# Mutational analysis of a minibinder against a bacterial ACT domain-containing protein

The target was a bacterial ACT domain-containing protein.

Target sequence: MAKAKKAKQLFFMIPDKAGLLDTVTAALAAAKVNISAICAYGMNRQATFMMTTSSNAKAKKALAKDKIRAKEYDVIVVEMSNKPGALQKVARRIGEAKINIKYMYGTPGAGKSATCVFSTSNDAKAIRLINK

Starting binder sequence: MSEIEADPVREVTEDEFLSLADEALASKNGAFSLLPPSDEDEIEPPSYSSGKDMIVLIGQQFRDENGEERVRARTYRIRSKKSS

Co-folded model of the target and the binder:
């Protein structure tokens, strides 16, 4: 059964280079910050990172030591099973309510779970629909 | 350095992308992202370094010539390279 809640996503862009994901994740681990979901990709020689964490305050402080200034954006975090069809069910509930998904990403969690992040045109309504 | 193999870009519907994303999440070390539209048409490989094999699905939303929302999707297969 899926469970949705409001969250603040970290966002930053930095020059891309090999091993950057390992560098960023190691910095947060050293600060004892867990990453629950992450999206990282390269475009135009910039690496974009979006993530949800156990403590954005600690994460921002750790990243600032490396001169990375992260911003926060409102998102929905959805915990779900990683069985086939689980993501489709959630996305369809949002789409059937005519709520636009601006972007989303997902990372497998421990065991049989996954953490997915959604940014939508109406997060509050999406949360209510997912939690029904 | 990891080896990255990229599948051809596919133009798919949102439902088709969700099916691919479900498969990625069910895989051993999979992940997916669906990104907002961009003036850039090219999806770059992820800048990953890993000691494990990974499957990363990246989709970028766009509107086709009929005004319908579609996704340019690409799967990256990242294979770890053993140190000798």
């Amino acid at each position: 059964m899926a469970k949705a809640k409001k969250a603040k996503q970290l966002f930053f862009m930095i020059p891309d280079k090999a091993g950057l994901l390992d560098t960023v994740t190691a910095a947060l681990a050293a600060a004892k910050v867990n990453i629950s979901a992450i999206c990282a990709y390269g475009m135009n020689r910039q690496a974009t990172f979006m993530m949800t964490t156990s403590s954005n305050a600690k994460a921002k402080k750790a990243l600032a030591k490396d001169k990375i200034r992260a911003k926060e954006y409102d998102v929905i975090v959805v915990e779900m099973s990683n069985k086939p069809g689980a993501l489709q069910k959630v996305a369809r509930r949002i789409g059937e309510a005519k709520i636009n998904i601006k972007y989303m990403y997902g990372t497998p969690g421990a065991g049989k779970s996954a953490t997915c992040v959604f940014s939508t045109s109406n997060d509050a309504k999406a949360i209510r629909l997912i939690n029904k | 350095m990891s080896e990255i193999e990229a599948d051809p870009v596919r133009e798919v519907t949102e439902d088709e992308f969700l099916s691919l994303a479900d498969e990625a999440l069910a895989s051993k070390n999979g992940a997916f992202s669906l990104l907002p539209p961009s003036d850039e048409d090219e999806i770059e490989p992820p800048s990953y370094s890993s000691g494990k094999d990974m499957i990363v699905l990246i989709g970028q939303q766009f509107r086709d010539e009929n005004g319908e929302e579609r996704v340019r999707a690409r799967t990256y297969r990242i294979r770890s390279k053993k140190s000798s």

All structures and binding changes reported here were computed by a structure prediction model, not measured.

## A26I + F32T + S33L + Q60L

Against the starting design, the initial baseline, this binder mutant was predicted to bind much more weakly. Binder F32 had packed against target L87, M104, Y105, G106 and C116, whereas threonine reached only G106, keeping the backbone hydrogen bond there. New packing by binder I26 (target K83, P84) and L33 (target C39, Y41) apparently could not replace the ring.

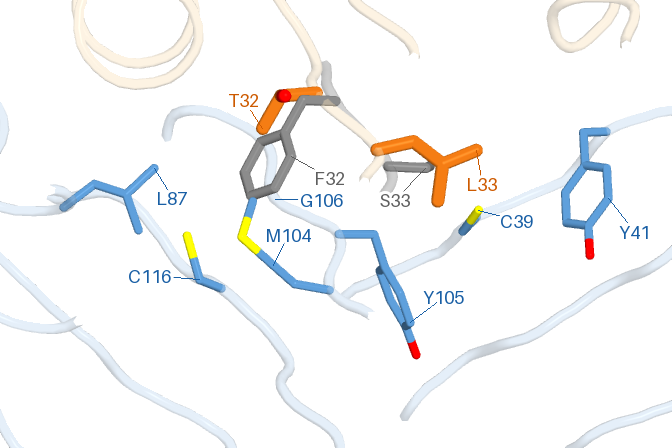
Binder F32T and S33L near target C39, Y41, L87 and M104, with old side chains gray, new ones orange and target residues blue. These views use one predicted model apiece and draw its polar contacts as dashes; the text counts only contacts that most of the models share.

## L18V + A21Y

L18V + A21Y underperformed the baseline in predicted binding. In the binder's first helix, L18 had touched target L87, A91 and M104; the shorter valine reached L87 and Q88. Binder Y21 added packing on target L87 and P108, but binder D22 lost its contacts with L87, suggesting a less snug helix.

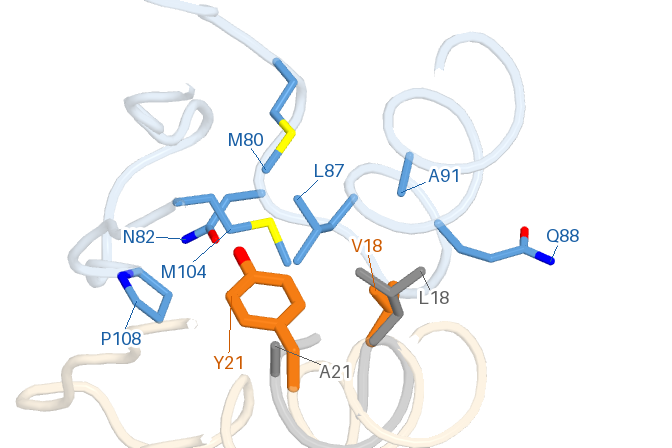
Binder L18V and A21Y near target L87, A91, M104 and P108.

## S47R + Q60D

S47R + Q60D was binding-neutral in the model and was not retained. Binder loop position 47 exchanged a hydrogen bond to target D16 for packing on K17, perhaps an even trade. Binder position 60 had little target contact before or after.

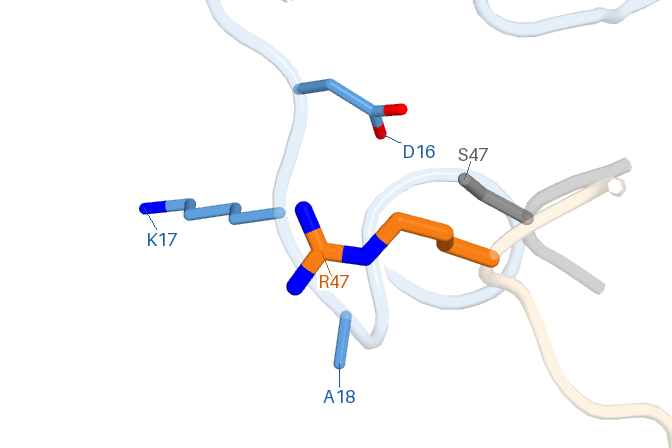
Binder S47R beside target D16, K17 and A18.

## D22E + F32L

The computed verdict on D22E + F32L was a loss of binding. Binder E22 kept the aspartate's hydrogen bonds to the backbone of target G85, L87 and Q88 and added A86, at a helix start where exposed amides suit a carboxylate. Binder L32, however, no longer reached target L87, M104 or C116, the likelier cause of the decline.

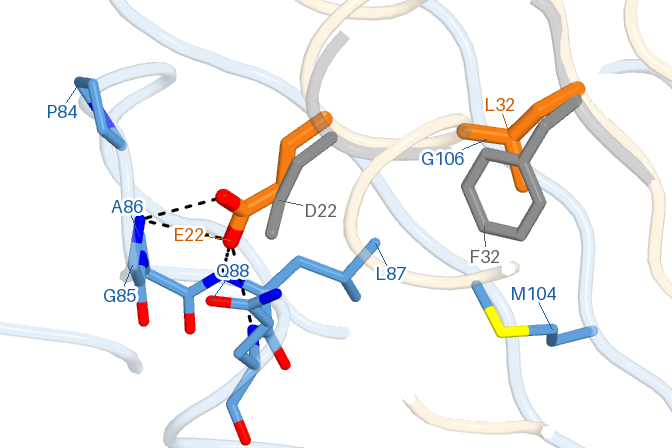
Binder D22E and F32L near target P84 to Q88, M104 and G106.

## S33L + P36Q

For S33L + P36Q, the model expected binding to fall sharply. Binder L33 packed on target C39, Y41 and Y105, and Q36 traded the proline's contact with target Y103 for hydrogen bonds to N100, I101 and K102. Binder Q61 lost its bond to target K102, but the contacts did not explain so large a drop.

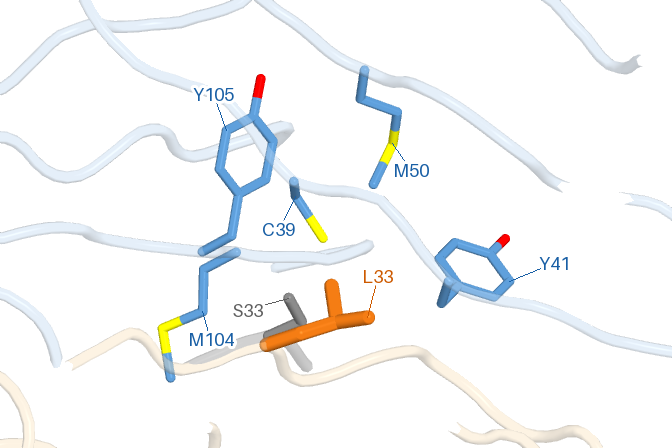
Binder S33L near target C39, Y41 and Y105.

## L18Q + P36A

L18Q + P36A was a likely setback. Binder Q18 touched target Q88 and A91 but gave up L87 and M104, nonpolar partners better suited to leucine. Binder A36 only grazed target Y103, so either mutation may have contributed.

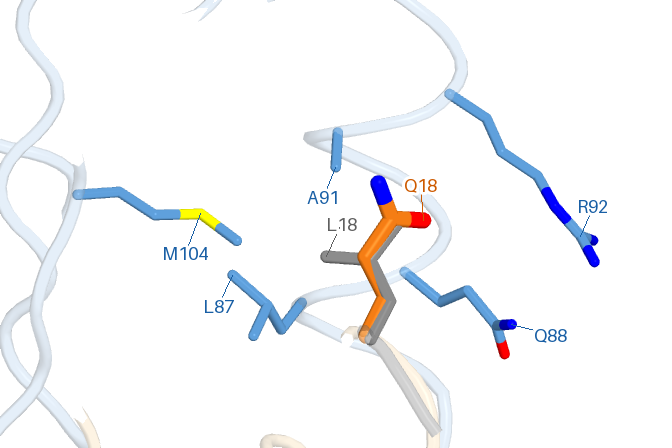
Binder L18Q near target L87, Q88, A91 and M104.

## D22Y + E44R

This mutant was predicted to bind about as well as the baseline, which stayed unchanged. Binder Y22 abandoned the backbone hydrogen bonds and packed on target N82, K83 and P84. Binder R44 replaced a like-charge approach to target D16 with a salt bridge and bonded to the G42 backbone. The two effects may have cancelled.

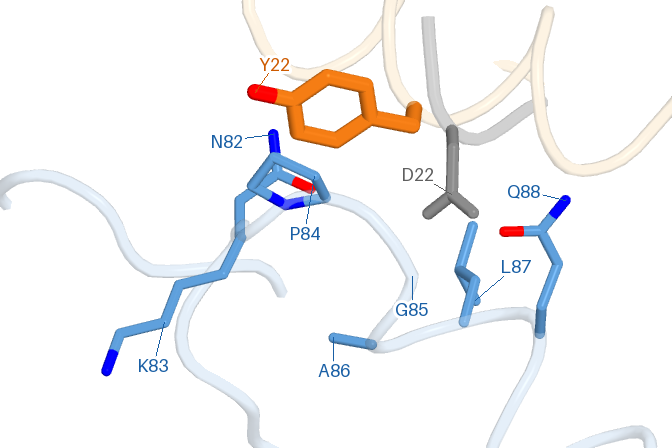
Binder D22Y beside target N82 to Q88.

## F17V + A31H + F32L + E44Q

These four mutations left predicted binding far below the baseline. The model could not place the binder reliably, so no new contacts could be assigned. Removing the binder's F32 ring was one plausible cause.

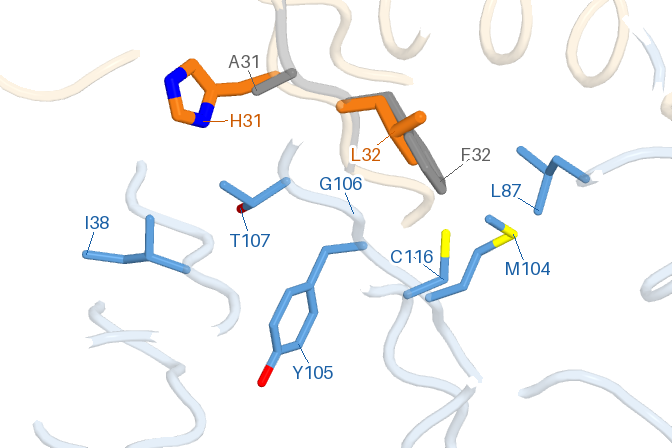
Binder F32L and A31H with target L87, M104 to T107 and C116.

## F17Y + A31V + L35Y + E42D

This combination was a large predicted loss for binding. On the binder's interface strand, V31 gained target T107 and Y35 added target C39 to the existing Y41 contact. Binder Y17 and D42 made no lasting contact. Binder Q61 lost its bond to target K102, but the contacts otherwise offered little explanation.

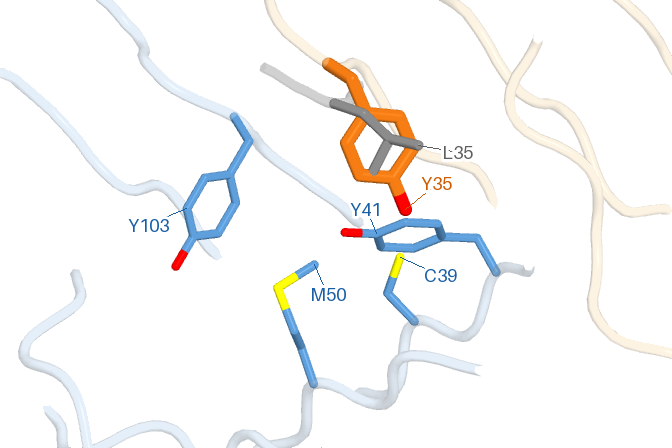
Binder L35Y near target C39, Y41, M50 and Y103.

## L25I + L34I

For L25I + L34I, the computed result was a steep decline. Binder L25 had lain against target G106, T107, P108 and A114; isoleucine kept only A114 and picked up N82. Binder I34 retained its packing and backbone bond with target M104. Branching near the backbone may have fitted poorly at either position.

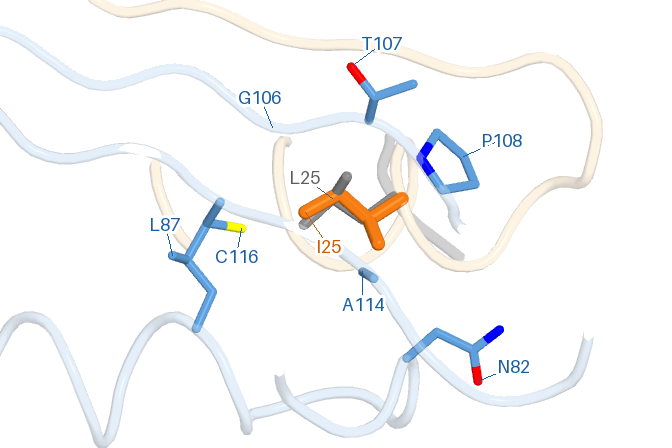
Binder L25I near target N82, G106 to P108 and A114.

## D22M + L35G

The model expected D22M + L35G to weaken binding greatly. Binder M22 packed on target N82 and L87 without the aspartate's hydrogen bonds. Binder G35 lost target Y41, and glycine may also have loosened the strand. Nothing appeared to offset these losses.

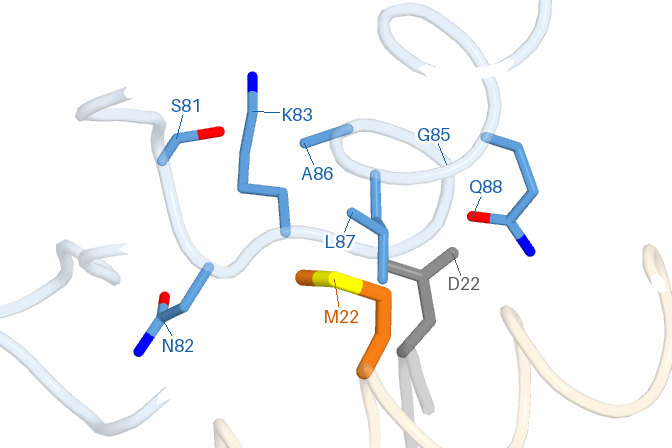
Binder D22M beside target N82 and G85 to Q88.

## S19Y + F32Q

S19Y + F32Q was probably a major setback. Binder Y19, like the serine, only brushed target Q88. Polar binder Q32 left the phenylalanine's site for target C39 and A40. Binder S33 took over the backbone bond to target G106 and binder L34 lost target M104, suggesting that the strand pairing had slipped.

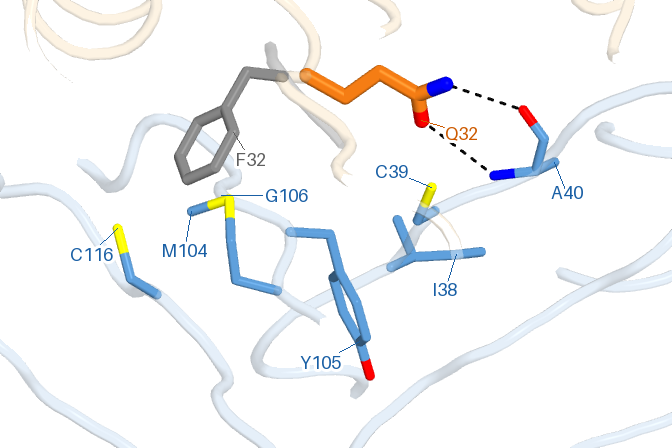
Binder F32Q near target C39, A40, M104 to G106 and C116.

## F17A + S33N + E44N + I58E

Relative to the baseline, this mutant was probably a far weaker binder. Binder N33 gained target C39 and N44 bonded to the target G42 backbone, while binder Q61 lost its bond to target K102. Binder F17 and I58 had scarcely met the target, so replacing these hydrophobic residues may instead have disturbed the binder's fold.

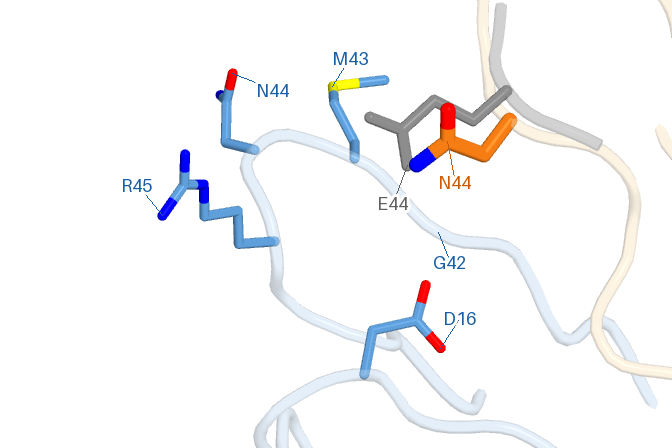
Binder E44N near target D16 and G42 to R45.

## E14D + F32L + L34I + E40Q

This set fell well short of the baseline in predicted binding. Binder L32 kept target M104 and G106 but lost L87, Y105 and C116, and binder L18 and D22 also shed contacts, consistent with a poorly filled hydrophobic patch. Binder I34 and Q40 preserved the earlier contacts, and D14 made no stable ones.

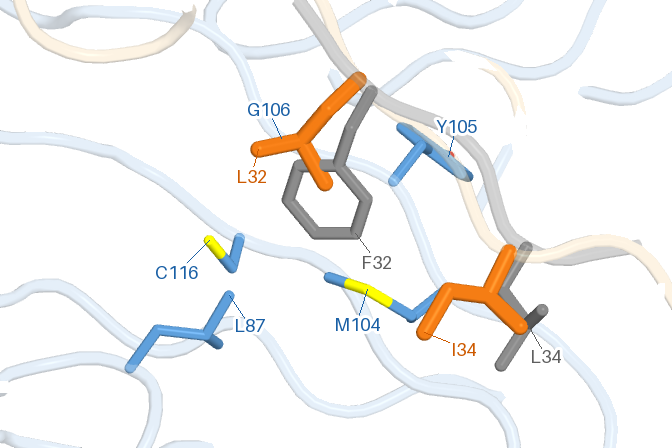
Binder F32L and L34I near target L87, M104 to G106 and C116.

## E14D + F32L + S49T + E69K

These mutations were a predicted loss for binding, and the starting design remained the baseline. Binder L32 kept only target Y105 and the G106 backbone bond. Binder T49 still bonded to target D22, now through the backbone, and binder K69 reached target N100. The milder decline hinted that L34I or E40Q had added to the previous one, or that the substitutes here helped.

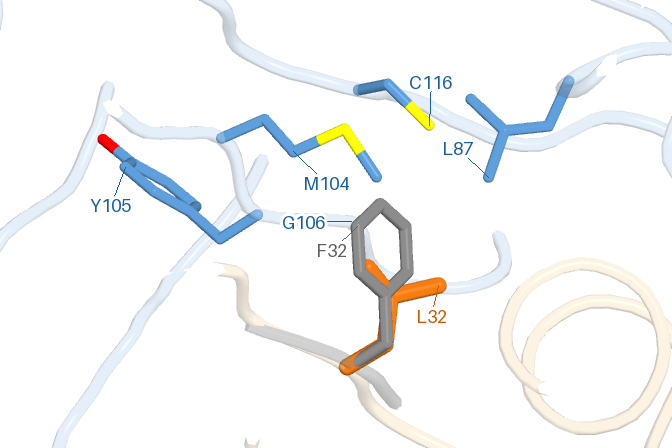
Binder F32L near target L87, M104 to G106 and C116.

## T13S + D22E + A31I + L34M

The computed verdict here was a gain, and all four mutations entered the baseline. Binder E22 again extended its backbone hydrogen bonds to target A86, this time with binder F32 intact. Binder I31 gained target T107, M34 maintained both contacts with target M104, and S13 stayed clear of the target. The added contacts plausibly helped, although no mutation was tested alone.

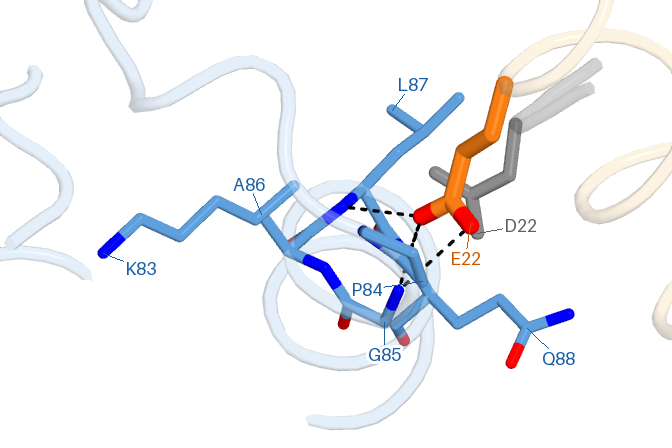
Binder D22E beside target K83 to Q88.

## I43P + E44K

For I43P + E44K, the model expected binding to rise above the new baseline, and both were retained. Binder K44 removed the like-charge pairing with target D16 and kept the backbone bond to G42, without forming a salt bridge. Binder P43 kept target Y41 but lost M43, while binder P46 gained target A40 and Y41. Charge relief and a stiffer loop may both have contributed.

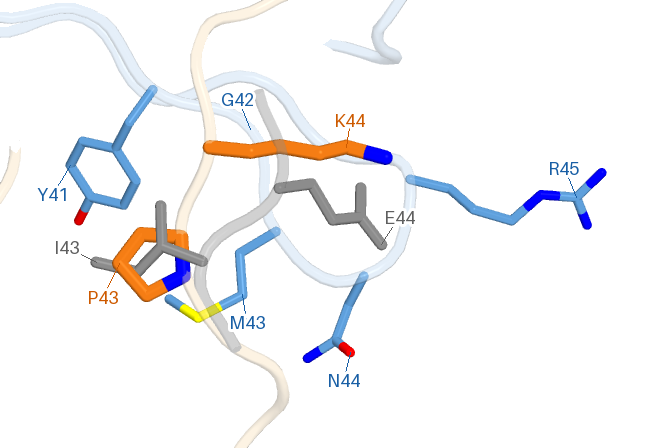
Binder E44K and I43P near target Y41 to R45.

## Final design and target preferences

The best design carried T13S + D22E + A31I + L34M + I43P + E44K. It had a confidently modelled interface and was predicted to bind better than the start.

Final binder sequence: MSEIEADPVREVSEDEFLSLAEEALASKNGIFSMLPPSDEDEPKPPSYSSGKDMIVLIGQQFRDENGEERVRARTYRIRSKKSS

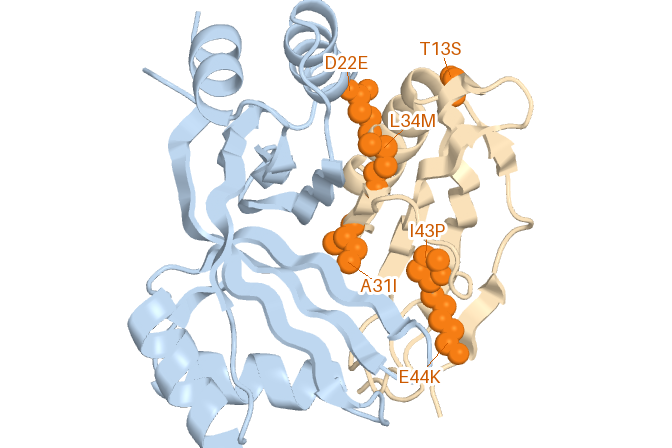
The final complex, with the target pale blue, the binder pale orange and the changed side chains as orange spheres.

The predictions favored a hydrophobic center: binder F32 against target L87, M104 to G106 and C116, flanked by binder L18 on target L87, A91 and M104 and binder L25 on target G106 to P108. Binder positions 32 and 34 paired with the backbone of target G106 and M104, with I31, M34 and L35 supplying nonpolar packing.

Around this center, the predictions favored a carboxylate at binder position 22, facing the backbone of target G85 to Q88, although tyrosine was tolerated alongside E44R. Near target D16, they favored a basic residue over an acid at binder position 44, with proline at 43 in the best design.

The changes to avoid, all inferred from combined mutations, were smaller or polar residues at binder positions 18 and 32 and isoleucine at 25 or 34. Every mutant altering binder F17, S33, L35 or P36 also had lower predicted binding, even when it gained contacts.